# A nanobody interface with the PurS subunit

## The starting design

The starting design is a single-domain antibody, or nanobody, that lies with its third complementarity-determining region (CDR3) along a strand and a neighbouring loop of its target. That target is PurS, a subunit of bacterial phosphoribosylformylglycinamidine synthase.

Target sequence: MQKKYQAQIYVTLRPSVLDPAGVAVQSGLKNLGYDNVEQVRIGKYIEMKLTAASEEEARQQLERACDQLLANPVIENYRFDLKEMTTASKADV

Starting nanobody sequence: EVQLVESGGGLVQPGGSLTLSCAASGFTFSYRAMAWYRQAPGKKRELVAGITASGKTNYMDSVKGRFTISRDNAKNSVYLQMNSLRAEDTAVYYCATSDSANAADEEEDISLWGQGTLVTVSS

In silico complex, binder last:
């Protein structure tokens, strides 16, 4: 029986990799008076929907997608959350 | 919540073998990369072996061919098989996990540490 899943995928640079966008954002925040902000890291947030027979199958599909396309495994880390989708009243179930 | 409990440490002679086990709690275990680190007296903690959520492994050079990391997602457990032990392998061994699925090989990636298990290699 196929189930529908919502995935929330987070892709960030590995800690050892320089993040020029993060550095630029930190500089901008400092210019606005946020002197207490250290190290800013910028990543990607990806939402997608998929069908699978189980959460485990969905997880394995997402792992393959991240490894093949959504992340560069040499320089990026990823994590994701999966939620099984319910019909029209998602918040109620 | 994820908890990590190591076991299997002890005193062993050079050339001997030990298997370390680490039990994790929670269903998120299968989503997360796992690692073993070690710390010898007077040294900084160092990566020994890592395993991604999908099962890809990596090892520090000095243990390649002697140590094997593995995981059992059904038991929420990660293992370190240590063979051909040497005196320089004496250390406290820590189980560790990352929030990420593909990396636990930098200490900044680690979100949870076990309390450690002592391995002593001595005649």
């Amino acid at each position: 029986m196929q189930k529908k899943y919502q995935a929330q995928i987070y892709v960030t640079l590995r800690p050892s990799v320089l993040d020029p966008a993060g550095v630029a954002v930190q500089s901008g925040l400092k210019n606005l008076g946020y002197d207490n902000v250290e190290q800013v890291r910028i990543g990607k947030y990806i939402e997608m929907k998929l069908t699978a027979a189980s959460e485990e199958e969905a997880r394995q599909q997402l792992e393959r997608a991240c490894d093949q396309l959504l992340a560069n495994p040499v320089i990026e880390n990823y994590r994701f959350d999966l939620k099984e989708m319910t019909t029209a009243s998602k918040a109620d179930v | 919540e994820v908890q990590l409990v190591e076991s299997g440490g002890g005193l062993v002679q050079p050339g001997g073998s030990l298997t370390l086990s680490c039990a994790a709690s929670g269903f998120t275990f299968s989503y997360r990369a796992m690692a073993w680190y070690r710390q010898a007296p007077g040294k900084k903690r160092e990566l020994v072996a890592g395993i991604t959520a999908s099962g890809k492994t990596n090892y520090m050079d000095s243990v390649k061919g002697r140590f094997t990391i593995s995981r059992d997602n059904a038991k929420n457990s990660v293992y370190l098989q240590m063979n051909s032990l040497r005196a320089e392998d004496t250390a406290v061994y820590y189980c560790a996990t990352s929030d990420s699925a593909n990396a636990a090989d930098e200490e900044e990636d680690i979100s949870l540490w076990g309390q450690g298990t002592l391995v002593t290699v001595s005649s």

Residues are numbered sequentially along each chain, without an antibody numbering scheme. All structures and changes in binding are a model's predictions, not measurements.

In CDR3, Ala101 pairs its backbone with that of target Tyr78, while Asn102 hydrogen bonds to the backbone of target Glu76 and Tyr78. Binder Ser100 rests against target Asn77, to which binder Asp109 forms a hydrogen bond. The acidic stretch of CDR3 meets the target loop: Asp105 forms a salt bridge with its Arg14, Glu106 hydrogen bonds to its Ser16, and Glu108 and Asp109 lie against its Pro15.

In CDR1, the Ser30 backbone hydrogen bonds to target Arg59, and Tyr31 bonds to target Glu55 while nestling against Arg59, Phe80 and Leu82. CDR2 only grazes the target helix around Glu63. Each variant is built on and compared with the incumbent, the best design so far, which is initially this one.

## Contacts across the CDR loops

The first variant, S30Y/D109W, is predicted to destabilize the complex severely. It puts large aromatic rings where small polar residues met target Arg59, Pro15 and Asn77. The variant cannot be placed reliably on the target, so its new contacts are unknown, and neither substitution can be singled out as the cause.

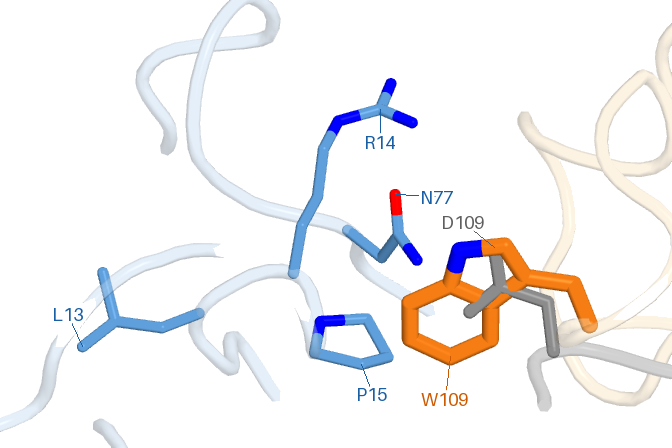
Close-up of D109W, with the old side chain in gray, the new one in orange, and target Leu13, Arg14, Pro15 and Asn77 in blue. Throughout, dashed lines are the polar contacts of just the one model drawn; the text goes by what most predictions agree on, which may be fewer bonds.

With A101Q, computed binding is essentially unchanged. Glutamine keeps the backbone pairing with target Tyr78, extends over Arg79 and Phe80, and hydrogen bonds to the Phe80 backbone. Meanwhile, binder Ser30 loses its hold on target Arg59, and binder Tyr31 its bond to target Glu55. The gains and losses may cancel, and the incumbent stays.

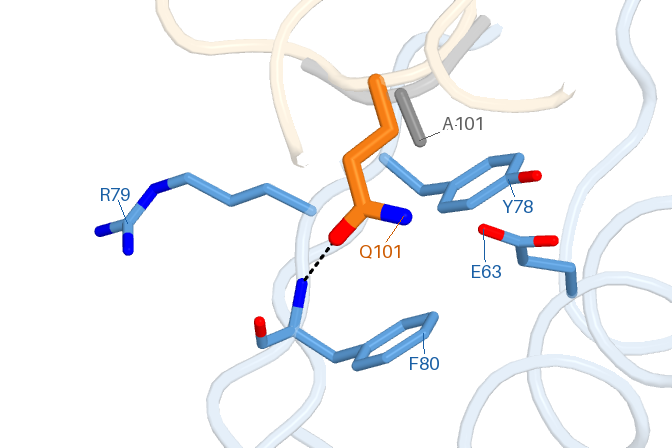
A101Q beside target Glu63, Tyr78, Arg79 and Phe80.

S54V, in CDR2, underperforms in silico. Serine only brushes target Glu63 and Asp67, whereas valine presses against Gln60 and Glu63 and bonds to Glu63 through its backbone. The bond from binder Ser30 to target Arg59 disappears. Added contact is therefore no guarantee of improvement, perhaps because a nonpolar branch suits this polar helix face poorly.

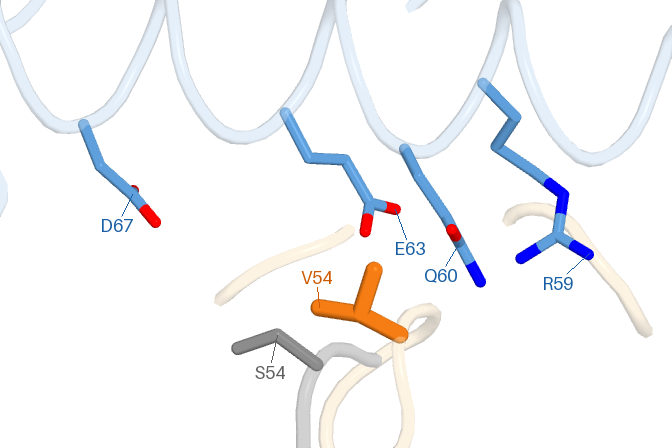
S54V with target Arg59, Gln60, Glu63 and Asp67.

Computed binding goes down with E106Y. The glutamate hydrogen bonds to both the backbone and the side chain of target Ser16, while tyrosine leans on Arg14 instead. That contact, even with a new bond from the binder's Ser54 backbone to target Glu63, apparently fails to replace the carboxylate's grip on the loop.

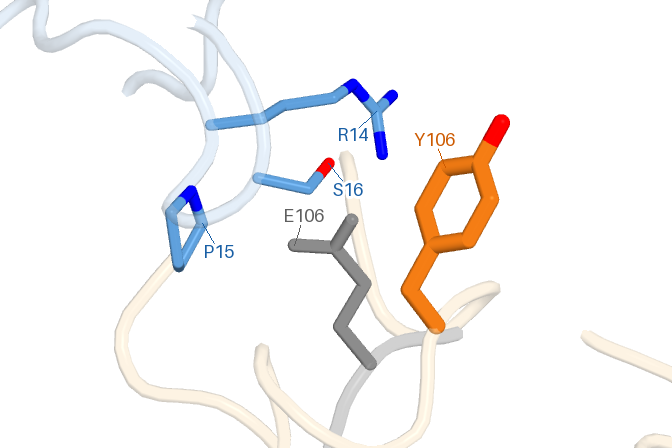
E106Y next to target Arg14, Pro15 and Ser16.

The charge reversal D99R performs about as well as the incumbent in silico and is not kept. Both side chains at this CDR3 position make only glancing contact with target Arg79, which suggests that they lie too far out for their charge to matter much.

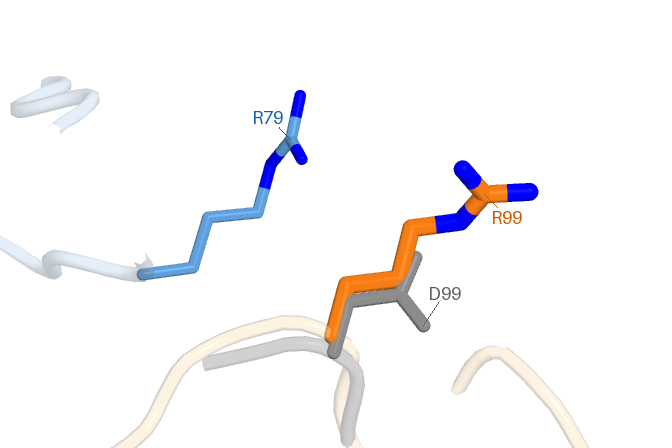
D99R and target Arg79.

## The Tyr78 strand and its flanks

A101G is predicted to destabilize the complex. Alanine both touches target Tyr78 and pairs with its backbone, but the glycine variant yields no dependable binding geometry. Glycine can make the same backbone bond in principle, so the cost may lie in the missing methyl group or in a more flexible loop.

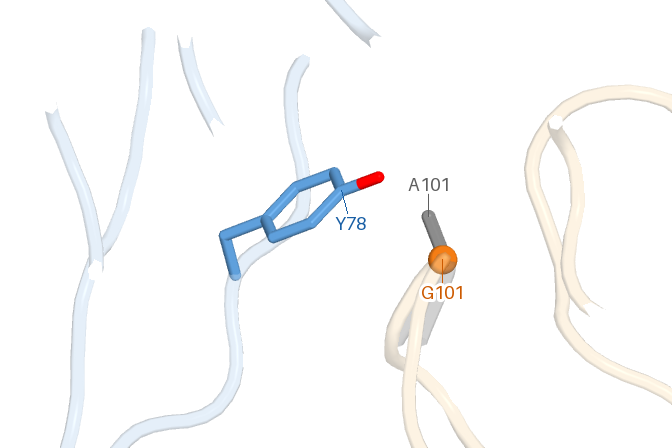
A101G alongside target Tyr78.

N102L sends computed binding sharply down. The asparagine amide bonds to the backbone of target Glu76 and Tyr78, which the similarly sized but nonpolar leucine side chain cannot do. The variant's placement is uncertain, but leaving those backbone groups without a partner is a plausible penalty.

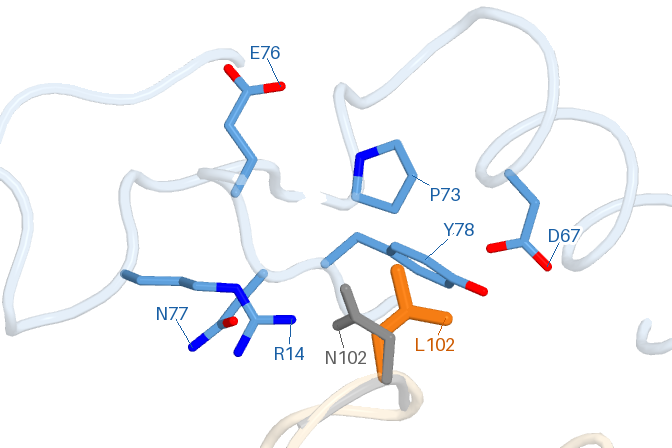
N102L laid onto the earlier design's pose, with target residues including Glu76, Asn77 and Tyr78.

D109Y underperforms by a wide margin in silico. Aspartate sits against target Pro15 and bonds to Asn77, and with tyrosine the model settles on no trustworthy arrangement. An aromatic ring here is thus damaging on its own, which suggests that the tryptophan contributed to the result for S30Y/D109W.

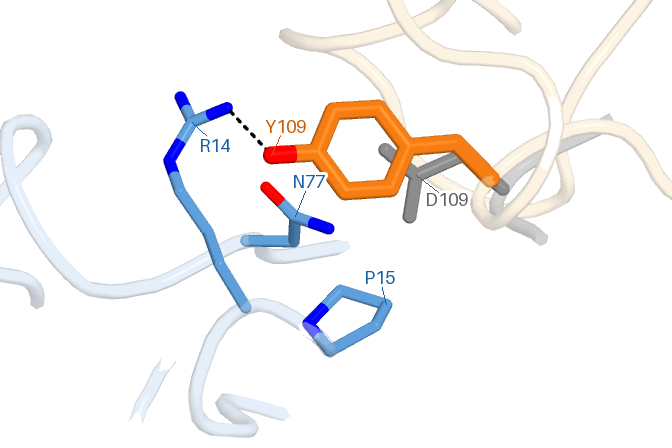
D109Y near target Arg14, Pro15 and Asn77.

The pair S54F/N102D lowers computed binding. Phenylalanine brings bulk to a position beside the acidic target helix. Aspartate keeps the shape of binder Asn102 but lacks the amide hydrogens it can donate to the target backbone. Either change could be responsible, and the modelled complex is too uncertain to decide between them.

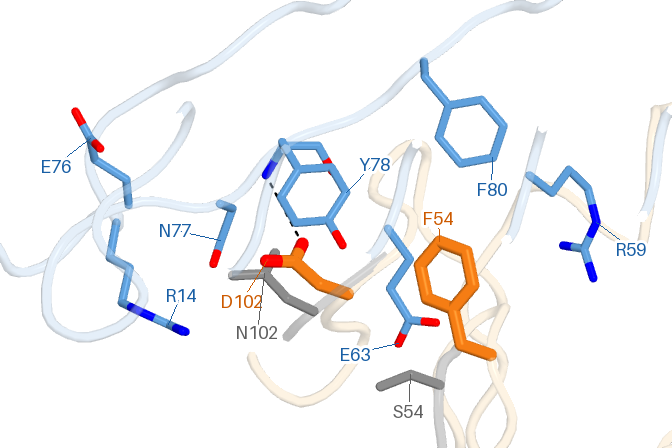
N102D and S54F with target residues including Arg59, Glu63, Glu76 and Tyr78.

Changing adjacent CDR2 residues, A53D/S54R is predicted to destabilize the complex. The original small side chains skim target Arg59, Glu63 and Asp67, and the new contacts cannot be assigned with confidence. Aspartate might be repelled by Glu63, or arginine might be too large, but the two effects are not separated.

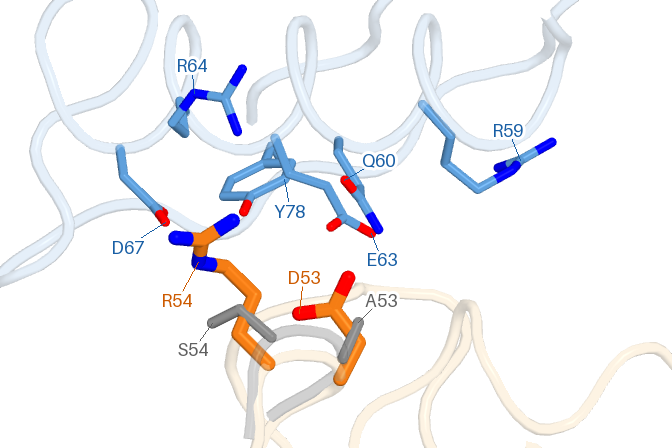
S54R and A53D with target residues including Arg59, Glu63, Arg64 and Asp67.

With N102F, computed binding falls steeply. Like leucine, phenylalanine has no side-chain group to bond with the backbone of target Glu76 and Tyr78, and it also needs more room. No credible docking emerges, although the repeated result points to a need for polar contacts here.

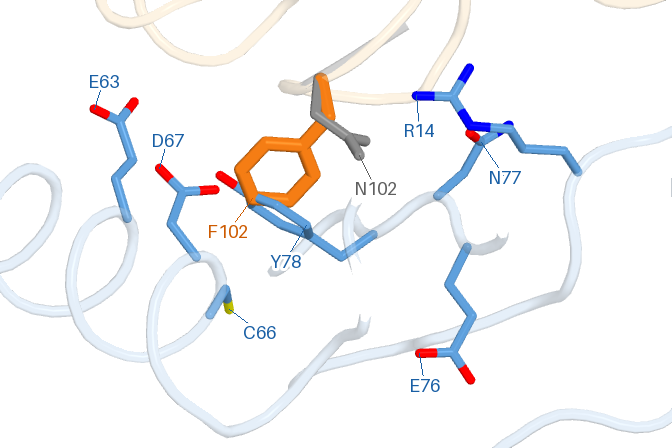
N102F superimposed on the earlier design's pose, with target residues including Cys66, Asp67, Glu76 and Tyr78.

D105E/E108R underperforms the incumbent in silico. One substitution lengthens the salt-bridge partner of target Arg14, and the other reverses the charge beside target Pro15. A displaced bridge and repulsion from Arg14 are both conceivable, but there is no reliable structure to support either account.

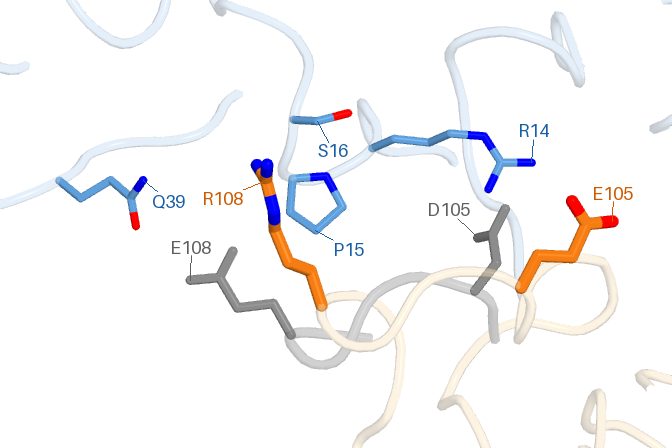
E108R and D105E with target Arg14, Pro15, Ser16 and Gln39.

## CDR3 around target Asn77

S100W is predicted to stabilize the complex, and this variant becomes the incumbent. Serine touches only target Asn77, whereas tryptophan spreads across Thr12, Asn77, Tyr78 and Arg79. The broad indole ring probably helps by covering strand surface that serine leaves open, since even polar residues such as threonine and arginine offer carbon atoms for a ring to lie on.

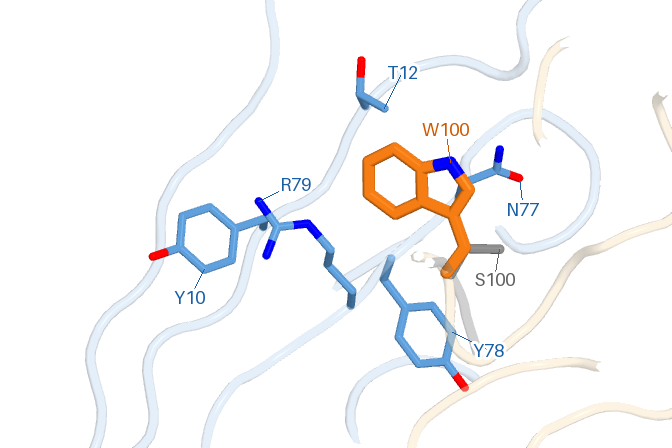
S100W with target Tyr10, Thr12, Asn77, Tyr78 and Arg79.

On the Trp100 background, Y31P/N102L brings a large drop in computed binding. Proline removes the side chain that bonded to target Glu55 and lay against Arg59, Phe80 and Leu82, while leucine again removes the amide facing the target strand. Where this variant would sit is unclear. Because N102L alone is already very costly, the result says little about binder Tyr31.

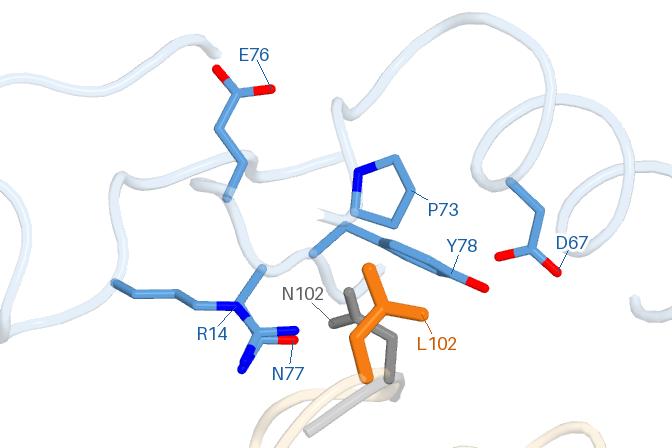
N102L with target residues including Pro73, Glu76, Asn77 and Tyr78.

D109E outperforms the incumbent in silico and is carried forward with Trp100. Glutamate preserves the contact with target Pro15 and the hydrogen bond to Asn77, and it adds a salt bridge to Arg14. The extra methylene seems to give the carboxylate useful reach, whereas the aromatic replacements discard that group altogether.

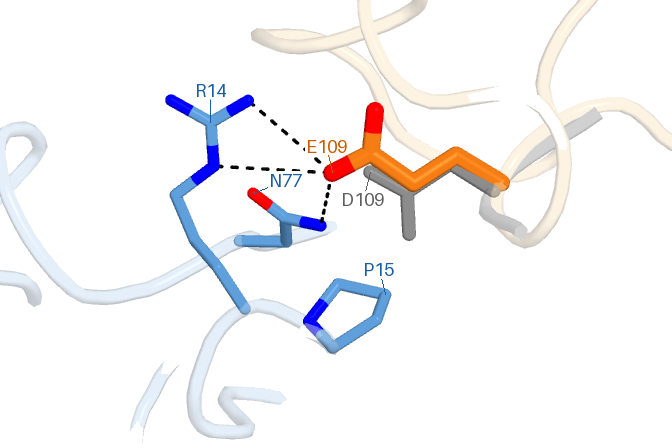
D109E beside target Arg14, Pro15 and Asn77.

N102Q is predicted to destabilize the complex greatly. Glutamine still touches target Tyr78, but it loses the contact with Asn77 and the hydrogen bonds to the Glu76 and Tyr78 backbone. The same one-carbon extension that helps at binder position 109 appears here to push the amide out of register, so polarity alone is not enough.

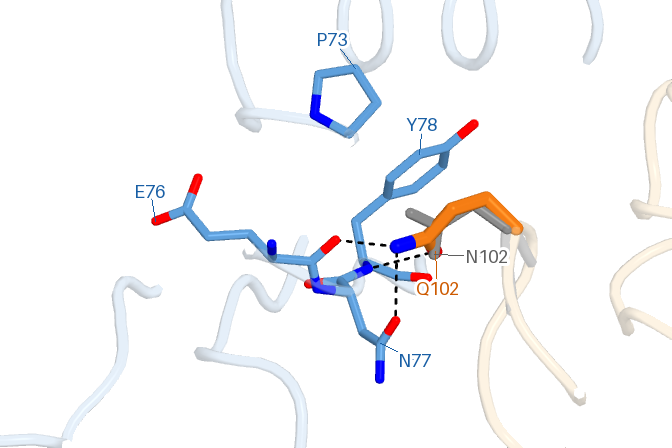
N102Q near target Pro73, Glu76, Asn77 and Tyr78.

## The Glu63 helix and the adjacent strand

Computed binding declines with A53G. Alanine lies at the fringe of target Arg59 and Glu63, and glycine keeps only the faint contact with Glu63. So small a difference does not readily explain the outcome, though added flexibility in CDR2 may play a part.

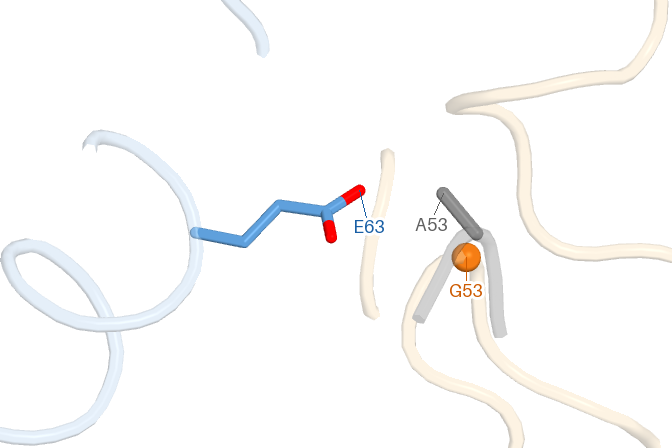
A53G and target Glu63.

With A53S/A101Q, computed binding goes up, and both substitutions are kept. The serine hydroxyl hydrogen bonds to target Glu63, which alanine merely approached. Glutamine again retains the pairing with target Tyr78, reaches Arg79 and Phe80, and bonds to the Phe80 backbone, while the bond from binder Ser30 to target Arg59 is lost. A101Q alone made no clear difference, which hints at a role for the serine. That comparison used a different background, however, and A53S is not tested alone, so the gain belongs to the pair.

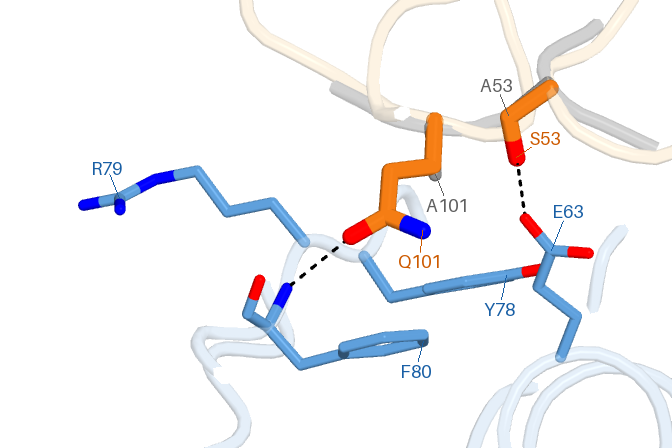
A101Q and A53S with target Glu63, Tyr78, Arg79 and Phe80.

## The interface as a whole

The best design overall is A53S/S100W/A101Q/D109E. It far outperforms the starting nanobody in silico, and its interface is predicted with confidence.

Final nanobody sequence: EVQLVESGGGLVQPGGSLTLSCAASGFTFSYRAMAWYRQAPGKKRELVAGITSSGKTNYMDSVKGRFTISRDNAKNSVYLQMNSLRAEDTAVYYCATSDWQNAADEEEEISLWGQGTLVTVSS

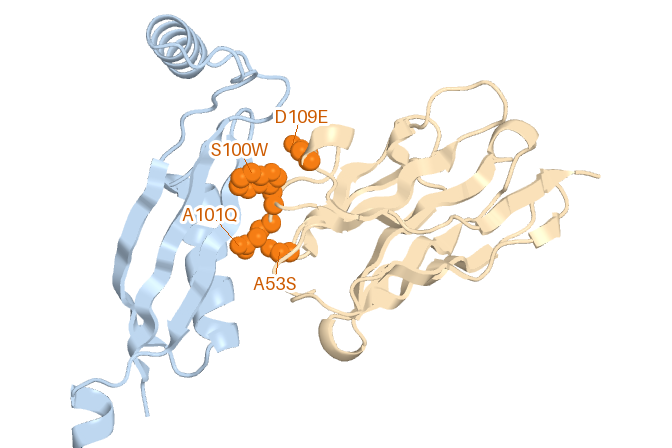
The whole final complex, with the target in pale blue, the binder in pale orange, and side chains that differ from the start as orange spheres.

The predictions favor a binder whose CDR3 closely follows the target strand from Glu76 to Phe80. Binder position 102 calls for asparagine, apparently for both its amide and its exact length. Position 100 benefits from the broad ring of tryptophan. Position 101 pairs with the backbone of target Tyr78 and accepts alanine or glutamine.

Toward the target loop from Arg14 to Ser16, the predictions favor acidic side chains: binder Asp105 for target Arg14, binder Glu106 for target Ser16, and glutamate at position 109 for target Pro15 and Asn77. The salt bridge from Glu109 is absent in the final model, so it may not be the whole reason for that preference. Along the target helix, binder Tyr31 maintains its contacts with Glu55 and Arg59, and the favored CDR2 has small, polar serines at positions 53 and 54.

The changes to avoid are replacement of binder Asn102, aromatic rings at 106 or 109, and glycine at 53 or 101. Larger residues at 54 also look unfavorable, although only valine is tested alone. In these models, added size tends to help where it extends a contact while keeping that position's existing hydrogen bonds.